# Reshaping a nanobody's interface with an AraC family regulator

The starting design is a 126-residue nanobody, modelled with all three of its binding loops (CDR1, CDR2 and CDR3) against a largely helical surface of a bacterial AraC family transcriptional regulator. Every structure and every shift in binding described here comes from computation, not measurement.

Target sequence: MEGSNTYRIREAIEQIIHHYDKPLRIEELAEVASMSVSSFHRNFKEVTAMSPLQFQKLLRLQEARRLLLSESADAADVAFRIGYERASQFSREYSRMFGSPPRADIKRLKENFHFE

Starting nanobody: QVQLQESGGGLVAAGGSLRLSCAASGNILIFYVLGWYRQAPGKERELVASIILNDLTNYADSVKGRFTISRDNAKNTVYLAMASLKPEDTAVYYCAASTNRRSLLNTDNPKSYGYWGQGTQVTVSS

In silico complex, binder last:
């Protein structure tokens, strides 16, 4: 019943998207999806190809990149806004995901802009 | 004020291939969702393909196995590779994008997208 489970996982995804900057509460997400915790993990990965924590991390880091590119915000300030407790952890995870530290990544991306 | 500009449309014989490009005037990494829509004469605009964060793709049933969405972040470009084209694929194809993370829930709803190109015509002759 892939379609039915997809619909139920969508509810949990909505909660993660809405509260992306707050700690995940897996039991609450499973409850929102009307599933056991074990079933929730399995179905979430089937639908999204990642764990709930990986999904939140991706969402946080993409939002951080968006803010840095759009708002010219300070990297340490962005880290705290998206829910990291330490700017150093943010920088490491950003680098792991995007291949460069935040400031270097943003500089390179802004320099590759073809329309100004 | 990111702008989207499609190219690569044209006339092609049935069974043929085309590759559409959508060039962004800004960095496409600000978008949560990038997609291709099409509108055939007398029909509503419909989702063809979408691509999100972890390169997770979604396709309309009518194009699965024939069309491929991809992106080149360094070139700020989204592509739609179209193969085994049919006359039914004749339409204006639009590039669309959203900076709203809620669009991840509604990738097939055109109201979820705040950025649209002007469209490029694809005509498939029988």
């Amino acid at each position: 019943m892939e379609g039915s489970n997809t619909y139920r996982i969508r509810e949990a995804i909505e909660q993660i998207i809405h509260h992306y900057d707050k700690p995940l509460r897996i039991e609450e997400l499973a409850e929102v999806a009307s599933m056991s915790v074990s079933s929730f993990h399995r179905n979430f990965k089937e639908v999204t190809a990642m764990s709930p924590l990986q999904f939140q991390k991706l969402l946080r880091l993409q939002e951080a990149r968006r803010l840095l590119l759009s708002e010219s915000a300070d990297a340490a300030d962005v880290a705290f806004r998206i829910g990291y407790e330490r700017a150093s952890q943010f920088s490491r995870e950003y680098s792991r995901m995007f291949g460069s530290p935040p400031r270097a990544d943003i500089k390179r991306l802004k320099e590759n802009f073809h329309f100004e | 004020q990111v702008q989207l500009q499609e190219s690569g449309g044209g006339l092609v014989a049935a069974g043929g291939s085309l590759r559409l490009s959508c060039a962004a005037s800004g960095n496409i990494l600000i978008f949560y969702v990038l997609g291709w829509y099409r509108q055939a004469p007398g029909k509503e605009r419909e989702l063809v393909a979408s691509i999100i964060l972890n390169d997770l793709t979604n396709y309309a049933d009518s194009v699965k196995g024939r069309f491929t969405i991809s992106r080149d972040n360094a070139k700020n470009t989204v592509y739609l590779a179209m193969a085994s084209l049919k006359p039914e694929d004749t339409a204006v194809y639009y590039c669309a994008a959203s900076t709203n993370r809620r669009s991840l829930l509604n990738t097939d709803n055109p109201k979820s997208y705040g950025y649209w190109g002007q469209g490029t015509q694809v005509t498939v002759s029988s």

Residues are numbered sequentially along each chain, not by an antibody scheme. In CDR1, Leu29 lies against the target's Arg65 and Leu109, while Tyr32 hydrogen-bonds to its Glu63. CDR2 rests on the target around Leu58. CDR3 gathers around the target's Ile17, with salt bridges from Arg101 to target Glu63 and from Arg102 to target Glu14.

Each mutant is compared with the parent sequence, meaning the best design so far. Mutations are always in the binder, and the partners that a binder residue touches are always in the target.

## CDR2 and the CDR3 leucines

The first mutation, p.Leu53Val, shortens a CDR2 side chain that lies against the target's Leu58, Leu59 and Gln62. Once it is made, the binder is predicted to hold the target about as before, and the parent sequence stays. Valine keeps Leu58 and Gln62 and trades Leu59 for Phe98, so one hydrophobic contact may offset another.

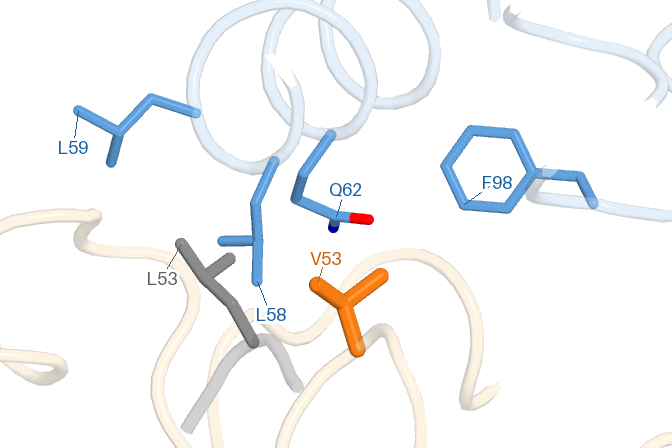
The p.Leu53Val site, with the old side chain gray, the new one orange, and target Leu58, Leu59, Gln62 and Phe98 blue. Each close-up shows one of several predicted models, with close polar atoms joined by dashes; the description keeps to bonds found in a majority of the models.

Next, p.Asn54Gln in CDR2 joins p.Leu104Phe and p.Leu105Ser in CDR3. Asn54 touches target Leu58 and Leu104 touches Ile17, while Leu105 covers Arg10, Glu14 and Ile17 and hydrogen-bonds to Arg10 through its backbone. This mutant's predicted engagement with the target fades, and it is dropped. It has no reliable modelled placement, so contacts cannot show which mutation is responsible.

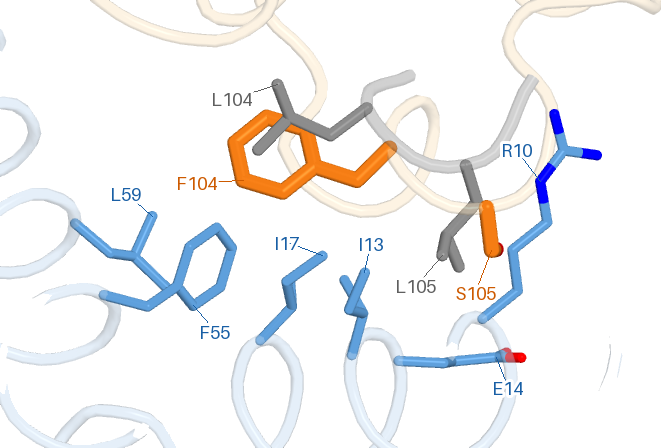
Mutations p.Leu105Ser and p.Leu104Phe beside target Arg10, Ile13, Glu14, Ile17, Phe55 and Leu59.

Another mutant pairs p.Leu53Val with p.Leu105Gly, changing the leucines that meet the target around Leu58 and Arg10, respectively. The computed verdict is reduced binding, so the parent sequence stands. No dependable pose emerges. Because the valine alone is neutral, suspicion falls on glycine, which removes the side chain and may make CDR3 too flexible.

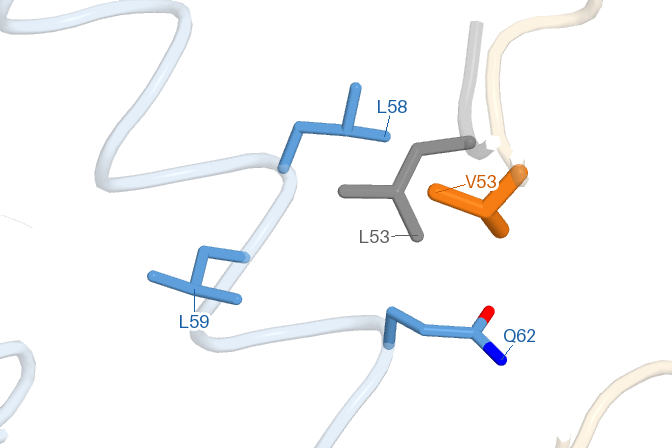
Mutation p.Leu53Val, laid onto the parent's pose, with target Leu58, Leu59 and Gln62.

## Charged surfaces facing CDR1 and CDR3

The next mutant combines p.Leu29Glu, p.Asn54Gln and p.Leu105Ser. Leu29 touches target Arg65 and Leu109, with a backbone hydrogen bond to Gln62; Asn54 meets Leu58; Leu105 covers Arg10, Glu14 and Ile17. Introduced together, these mutations give a greatly improved predicted affinity, and the mutant becomes the parent sequence.

Glu29 preserves the leucine's contacts and adds salt bridges to Arg65 and Arg108, plus a backbone hydrogen bond to Arg65. Gln54 hydrogen-bonds to Gln62 and reaches Met97 and Phe98, Ser105 sits against Ile13 and Glu14, and the binder's Asp108 now pairs with target Arg10. Placing a carboxylate beside arginines is an attractive explanation, although this mutant does not isolate it.

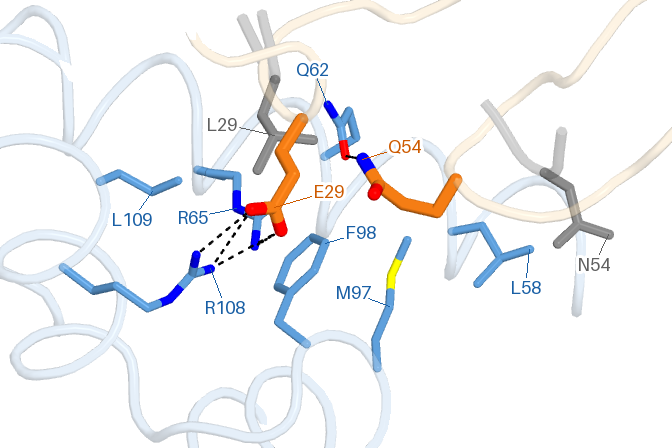
Mutations p.Leu29Glu and p.Asn54Gln among target Gln62, Arg65, Met97, Phe98 and Arg108.

In CDR3, p.Arg101Pro replaces an arginine that lies along target Ile17, Tyr20 and Leu59 and forms a salt bridge with Glu63, close to the like charge of Arg66. With proline in place, predicted binding falls, so arginine stays. Proline only grazes Ile17 and Glu63. Losing the packing and the salt bridge probably outweighs any relief from repulsion.

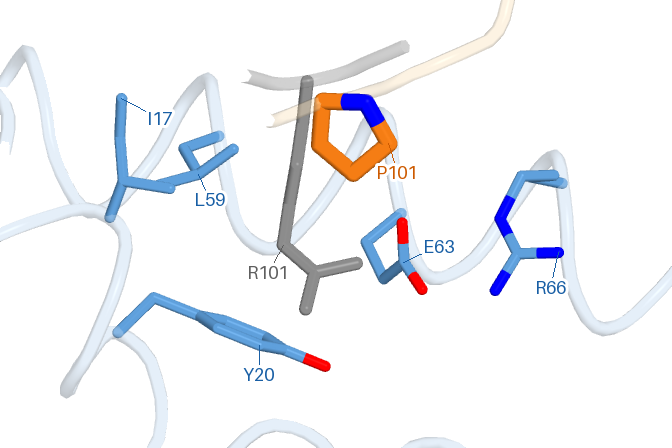
Mutation p.Arg101Pro with target Ile17, Tyr20, Leu59, Glu63 and Arg66.

Mutations p.Tyr32Phe and p.Arg102His come together. Tyr32 contacts target Leu59 and Gln62 and hydrogen-bonds to Glu63, whereas Arg102 by now only brushes Ile17. The mutant shows improved binding in the prediction, and both mutations are carried forward. Phe32 rests on Leu59, Gln62, Glu63 and Arg66, and His102 on Ile17 and His18. Better ring packing may more than repay the lost hydrogen bond, but the credit cannot be divided.

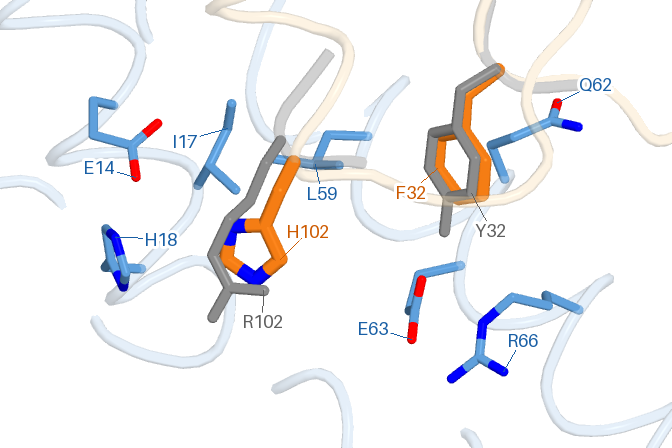
Mutations p.Tyr32Phe and p.Arg102His with target Ile17, His18, Leu59, Gln62, Glu63 and Arg66.

## The flanks of CDR1 and CDR2

In CDR1, p.Gly26Ser adds a small side chain where glycine skims the target's Asn112 and Phe113. Once serine is present, the binder is expected to bind much as before, and glycine is retained. Ser26 leans on Phe113, a contact that apparently adds little.

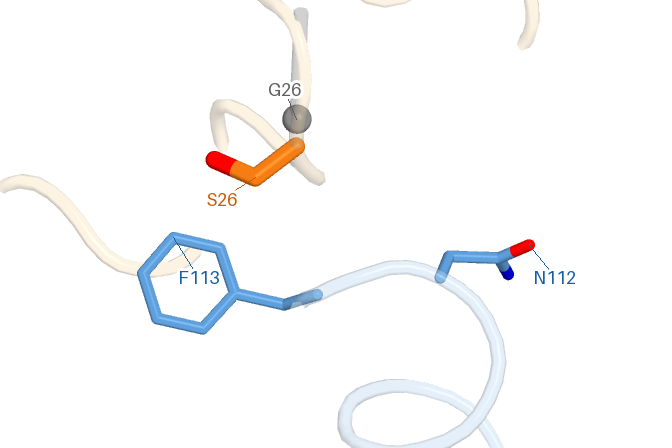
Mutation p.Gly26Ser near target Asn112 and Phe113.

Next door, p.Asn27Ser shortens a residue that rests against target Leu109. Predicted engagement with the target intensifies, and Ser27 enters the parent sequence. Serine makes only glancing contact with Leu109 and Asn112, so the contacts do not explain the gain. A smaller residue may simply be easier to accommodate.

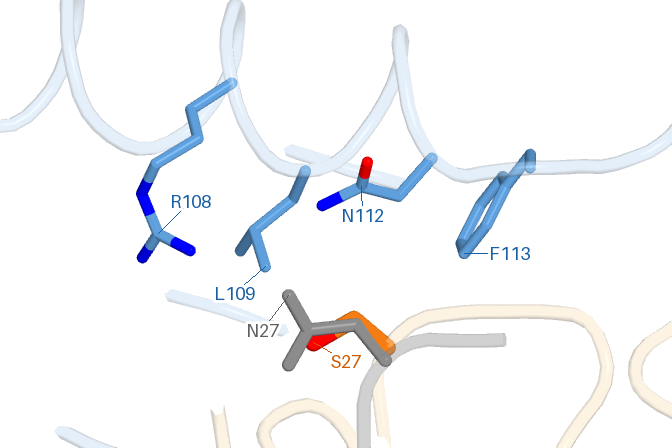
Mutation p.Asn27Ser with target Arg108, Leu109, Asn112 and Phe113.

Mutation p.Ile30His puts a polar ring where isoleucine touches the target's Leu69 and Phe113. The computed verdict is reduced binding, and isoleucine stays. His30 contacts Arg65, Arg66 and Leu69, and new backbone hydrogen bonds appear elsewhere. Histidine may suit these hydrophobic and positively charged neighbours poorly; added contacts alone do not ensure a better design.

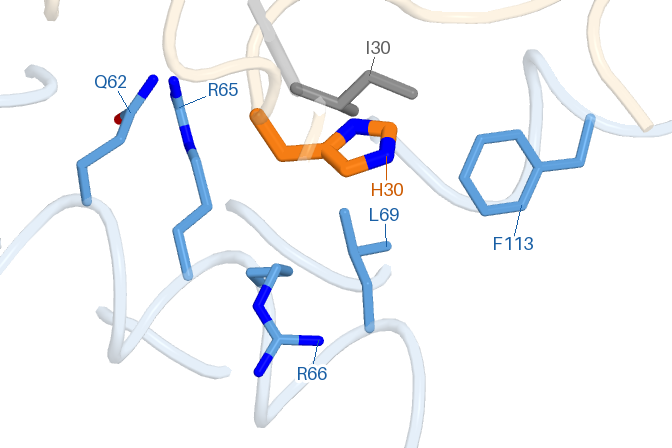
Mutation p.Ile30His among target Gln62, Arg65, Arg66, Leu69 and Phe113.

In CDR2, p.Leu56Ala trims a side chain lying on target Met50. Introduced into the binder, it improves the predicted affinity and is kept. Ala56 scarcely reaches Thr48, Ala49 and Met50, but the binder's Leu53 gains contact with Met50, Leu104 with Phe55, and Ser105 with Ile13. Removing bulk plausibly lets both CDR2 and CDR3 settle against the target.

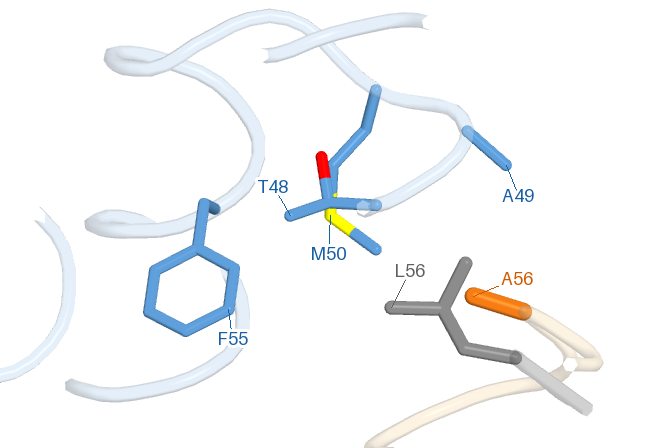
Mutation p.Leu56Ala beside target Thr48, Ala49, Met50 and Phe55.

## Along CDR3 and across to CDR1

The next mutant carries p.Ile30Ala, p.Arg101Lys and p.Leu104Phe. In the parent sequence, the Ile30 backbone hydrogen-bonds to target Gln62, Arg101 spans Ile17, Tyr20 and Leu59 while pairing with Glu63, and Leu104 touches Phe55. With all three in place, predicted binding falls sharply, and none is kept.

Ala30 touches Phe115 but lacks the bond to Gln62. Lys101 preserves the salt bridge and most of the packing, while Phe104 reaches Ile17, Phe55 and Leu59. These contacts do not readily explain so large a loss. Phe104 has now appeared in two weaker-ranked mutants, which hints at crowding without establishing it.

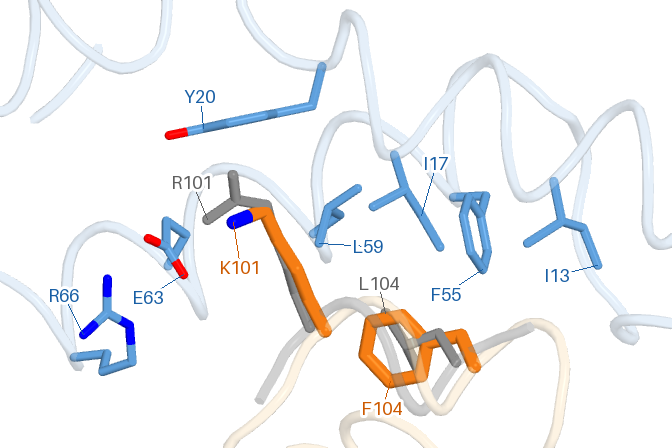
Mutations p.Arg101Lys and p.Leu104Phe with target Ile17, Tyr20, Phe55, Leu59 and Glu63.

Farther along CDR3, p.Asn106Ser alters a residue that only brushes target Arg10. The mutant shows essentially unchanged predicted binding and is not adopted. Serine finds no lasting partner, suggesting that little was at stake.

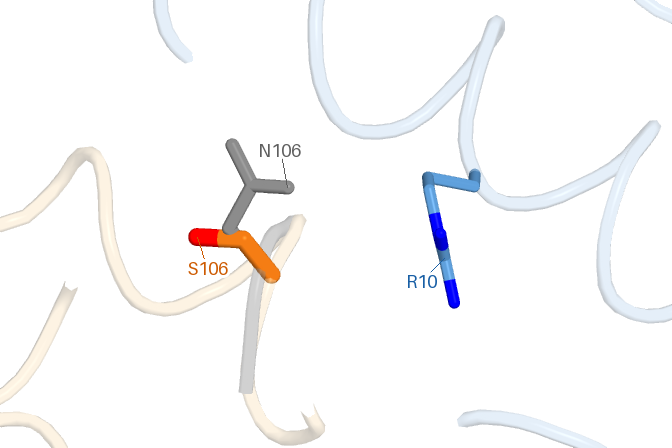
Mutation p.Asn106Ser near target Arg10.

Mutation p.Asn106Gln instead lengthens that side chain at the fringe of target Arg10. Once it is made, the binder is predicted to bind about as before, and asparagine remains. Glutamine also makes no stable contact, so this position probably lies outside the working interface.

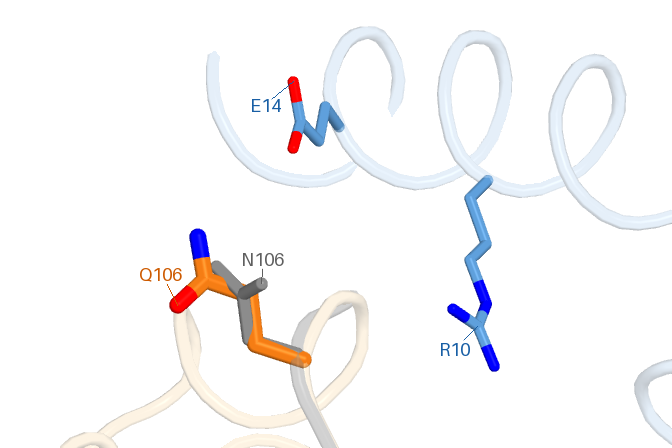
Mutation p.Asn106Gln near target Arg10 and Glu14.

Back in CDR1, p.Glu29Ala changes the residue that forms salt bridges with target Arg65 and Arg108 and backbone hydrogen bonds with Gln62 and Arg65. Modelled engagement fades dramatically, and glutamate stays. Ala29 retains the backbone bonds but loses the salt bridges. This single mutation isolates the side chain and strongly suggests that its charge pairing anchors the interface.

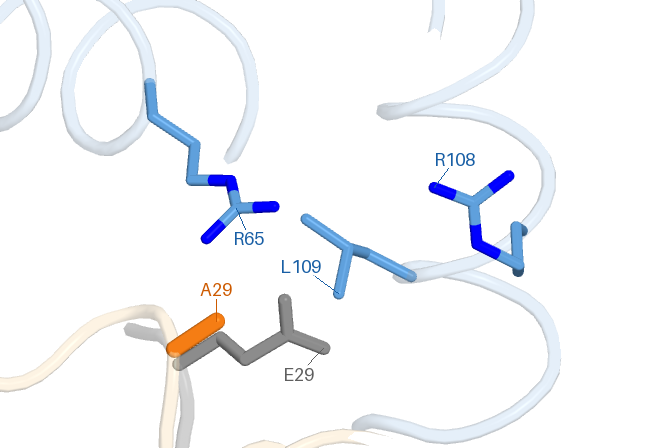
Mutation p.Glu29Ala with target Arg65, Arg108 and Leu109.

Another mutant combines p.Glu29Leu, p.Arg101Pro and p.Ser105Leu. Glu29 pairs with target Arg65 and Arg108, Arg101 pairs with Glu63 beside Ile17, Tyr20 and Leu59, and Ser105 touches Ile13 and Glu14. The predicted verdict is greatly reduced binding, leaving the parent sequence intact. No trustworthy pose is available, but the loss fits the single mutants that remove Glu29 or Arg101. The effect of Leu105 cannot be separated.

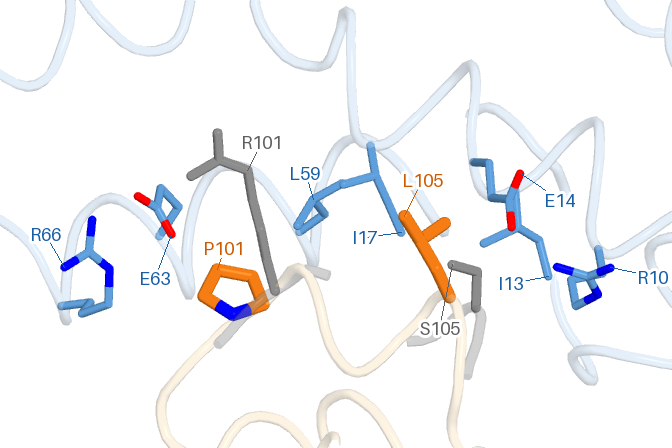
Mutations p.Ser105Leu and p.Arg101Pro, laid onto the parent's pose, with target Arg10, Ile13, Glu14, Ile17 and Glu63.

## Around the target's Met50 and Phe55

Mutation p.Leu104Ile changes the branching of the CDR3 side chain on target Phe55. Introduced into the binder, it roughly conserves predicted affinity, and leucine is retained. Ile104 touches both Ile17 and Phe55, while the binder's Ile30, Leu53 and Ser105 lose contact with Gln62, Met50 and Ile13, respectively. Gains and losses may cancel.

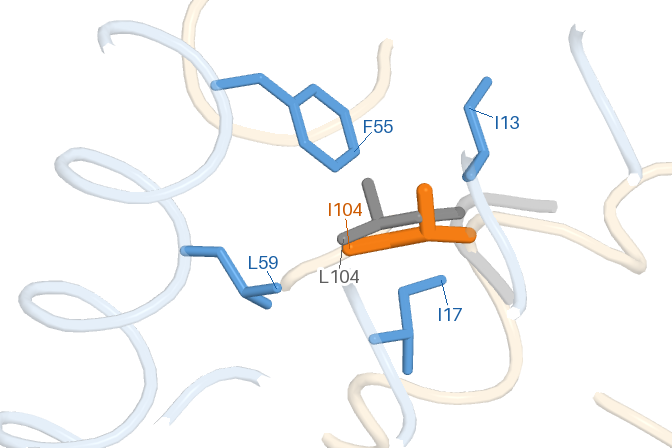
Mutation p.Leu104Ile among target Ile13, Ile17, Phe55 and Leu59.

In CDR2, p.Gln54Asn restores the starting residue where glutamine now only skims target Leu58, Met97 and Phe98. With asparagine in place, computed binding falls, so glutamine stays. Asn54 settles on Met50 and Leu58, while the binder's Leu53 gains Gln62 but loses Met50 and Phe55. The shorter amide may displace its neighbour from useful hydrophobic packing.

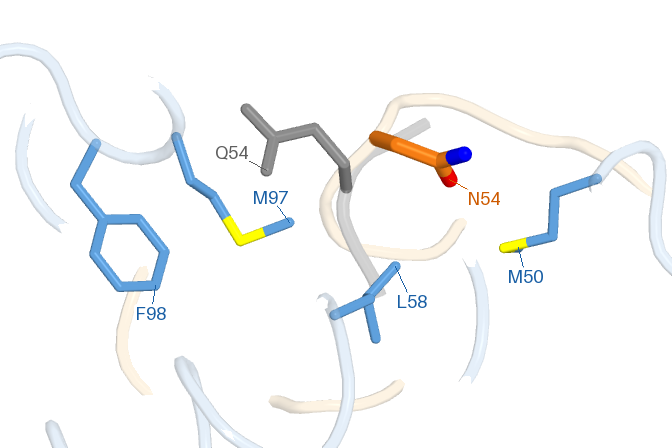
Mutation p.Gln54Asn with target Met50, Leu58, Met97 and Phe98.

Mutations p.Asn58Leu and p.Ser105Lys change a CDR2 residue that grazes target Val47 and a CDR3 residue against Ile13 and Glu14. The mutant shows about the same predicted binding and is not carried forward. The new leucine meets Thr48. Lys105 forms a salt bridge with Glu14 and a backbone hydrogen bond with Arg10, while the binder's Ile30 loses its bond to Gln62. That loss, or the cost of drawing charges out of water, may offset the new pairing.

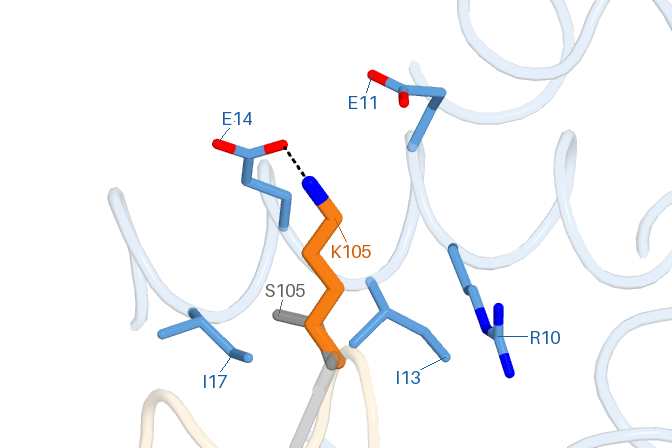
Mutation p.Ser105Lys beside target Arg10, Glu11, Ile13, Glu14 and Ile17.

## The interface as a whole

The best design is the parent sequence established by p.Leu56Ala. It carries p.Asn27Ser, p.Leu29Glu, p.Tyr32Phe, p.Asn54Gln, p.Leu56Ala, p.Arg102His and p.Leu105Ser. It is predicted to bind far better than the start, with a confidently modelled interface.

Final nanobody: QVQLQESGGGLVAAGGSLRLSCAASGSIEIFFVLGWYRQAPGKERELVASIILQDATNYADSVKGRFTISRDNAKNTVYLAMASLKPEDTAVYYCAASTNRHSLSNTDNPKSYGYWGQGTQVTVSS

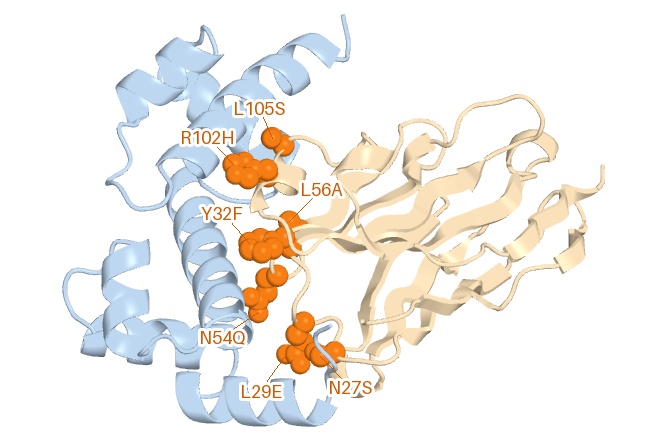
The final complex, with the target pale blue, the binder pale orange, and side chains that differ from the start as orange spheres.

The predictions favor a binder with two charged anchors: glutamate at 29 facing the target's Arg65 and Arg108, and arginine at 101 reaching across Ile17, Tyr20 and Leu59 to Glu63. Backbone hydrogen bonds from CDR1 to target Gln62 and Arg65 accompany them. Medium aliphatic side chains suit binder positions 53 and 104, near the target's Met50, Phe55 and Leu58. Phe32 and His102 are favored as a pair, as are, individually, glutamine at 54 and the small residues serine at 27 and alanine at 56.

The predictions argue against removing either anchor, placing histidine at 30, or shortening Gln54 to asparagine. Phenylalanine at 104 and glycine at 105 are also suspect, though seen only in combinations. The mutations tried at 26 and 106 offer little, and at the flanks of this interface, trimming a side chain can do more for predicted binding than adding a contact.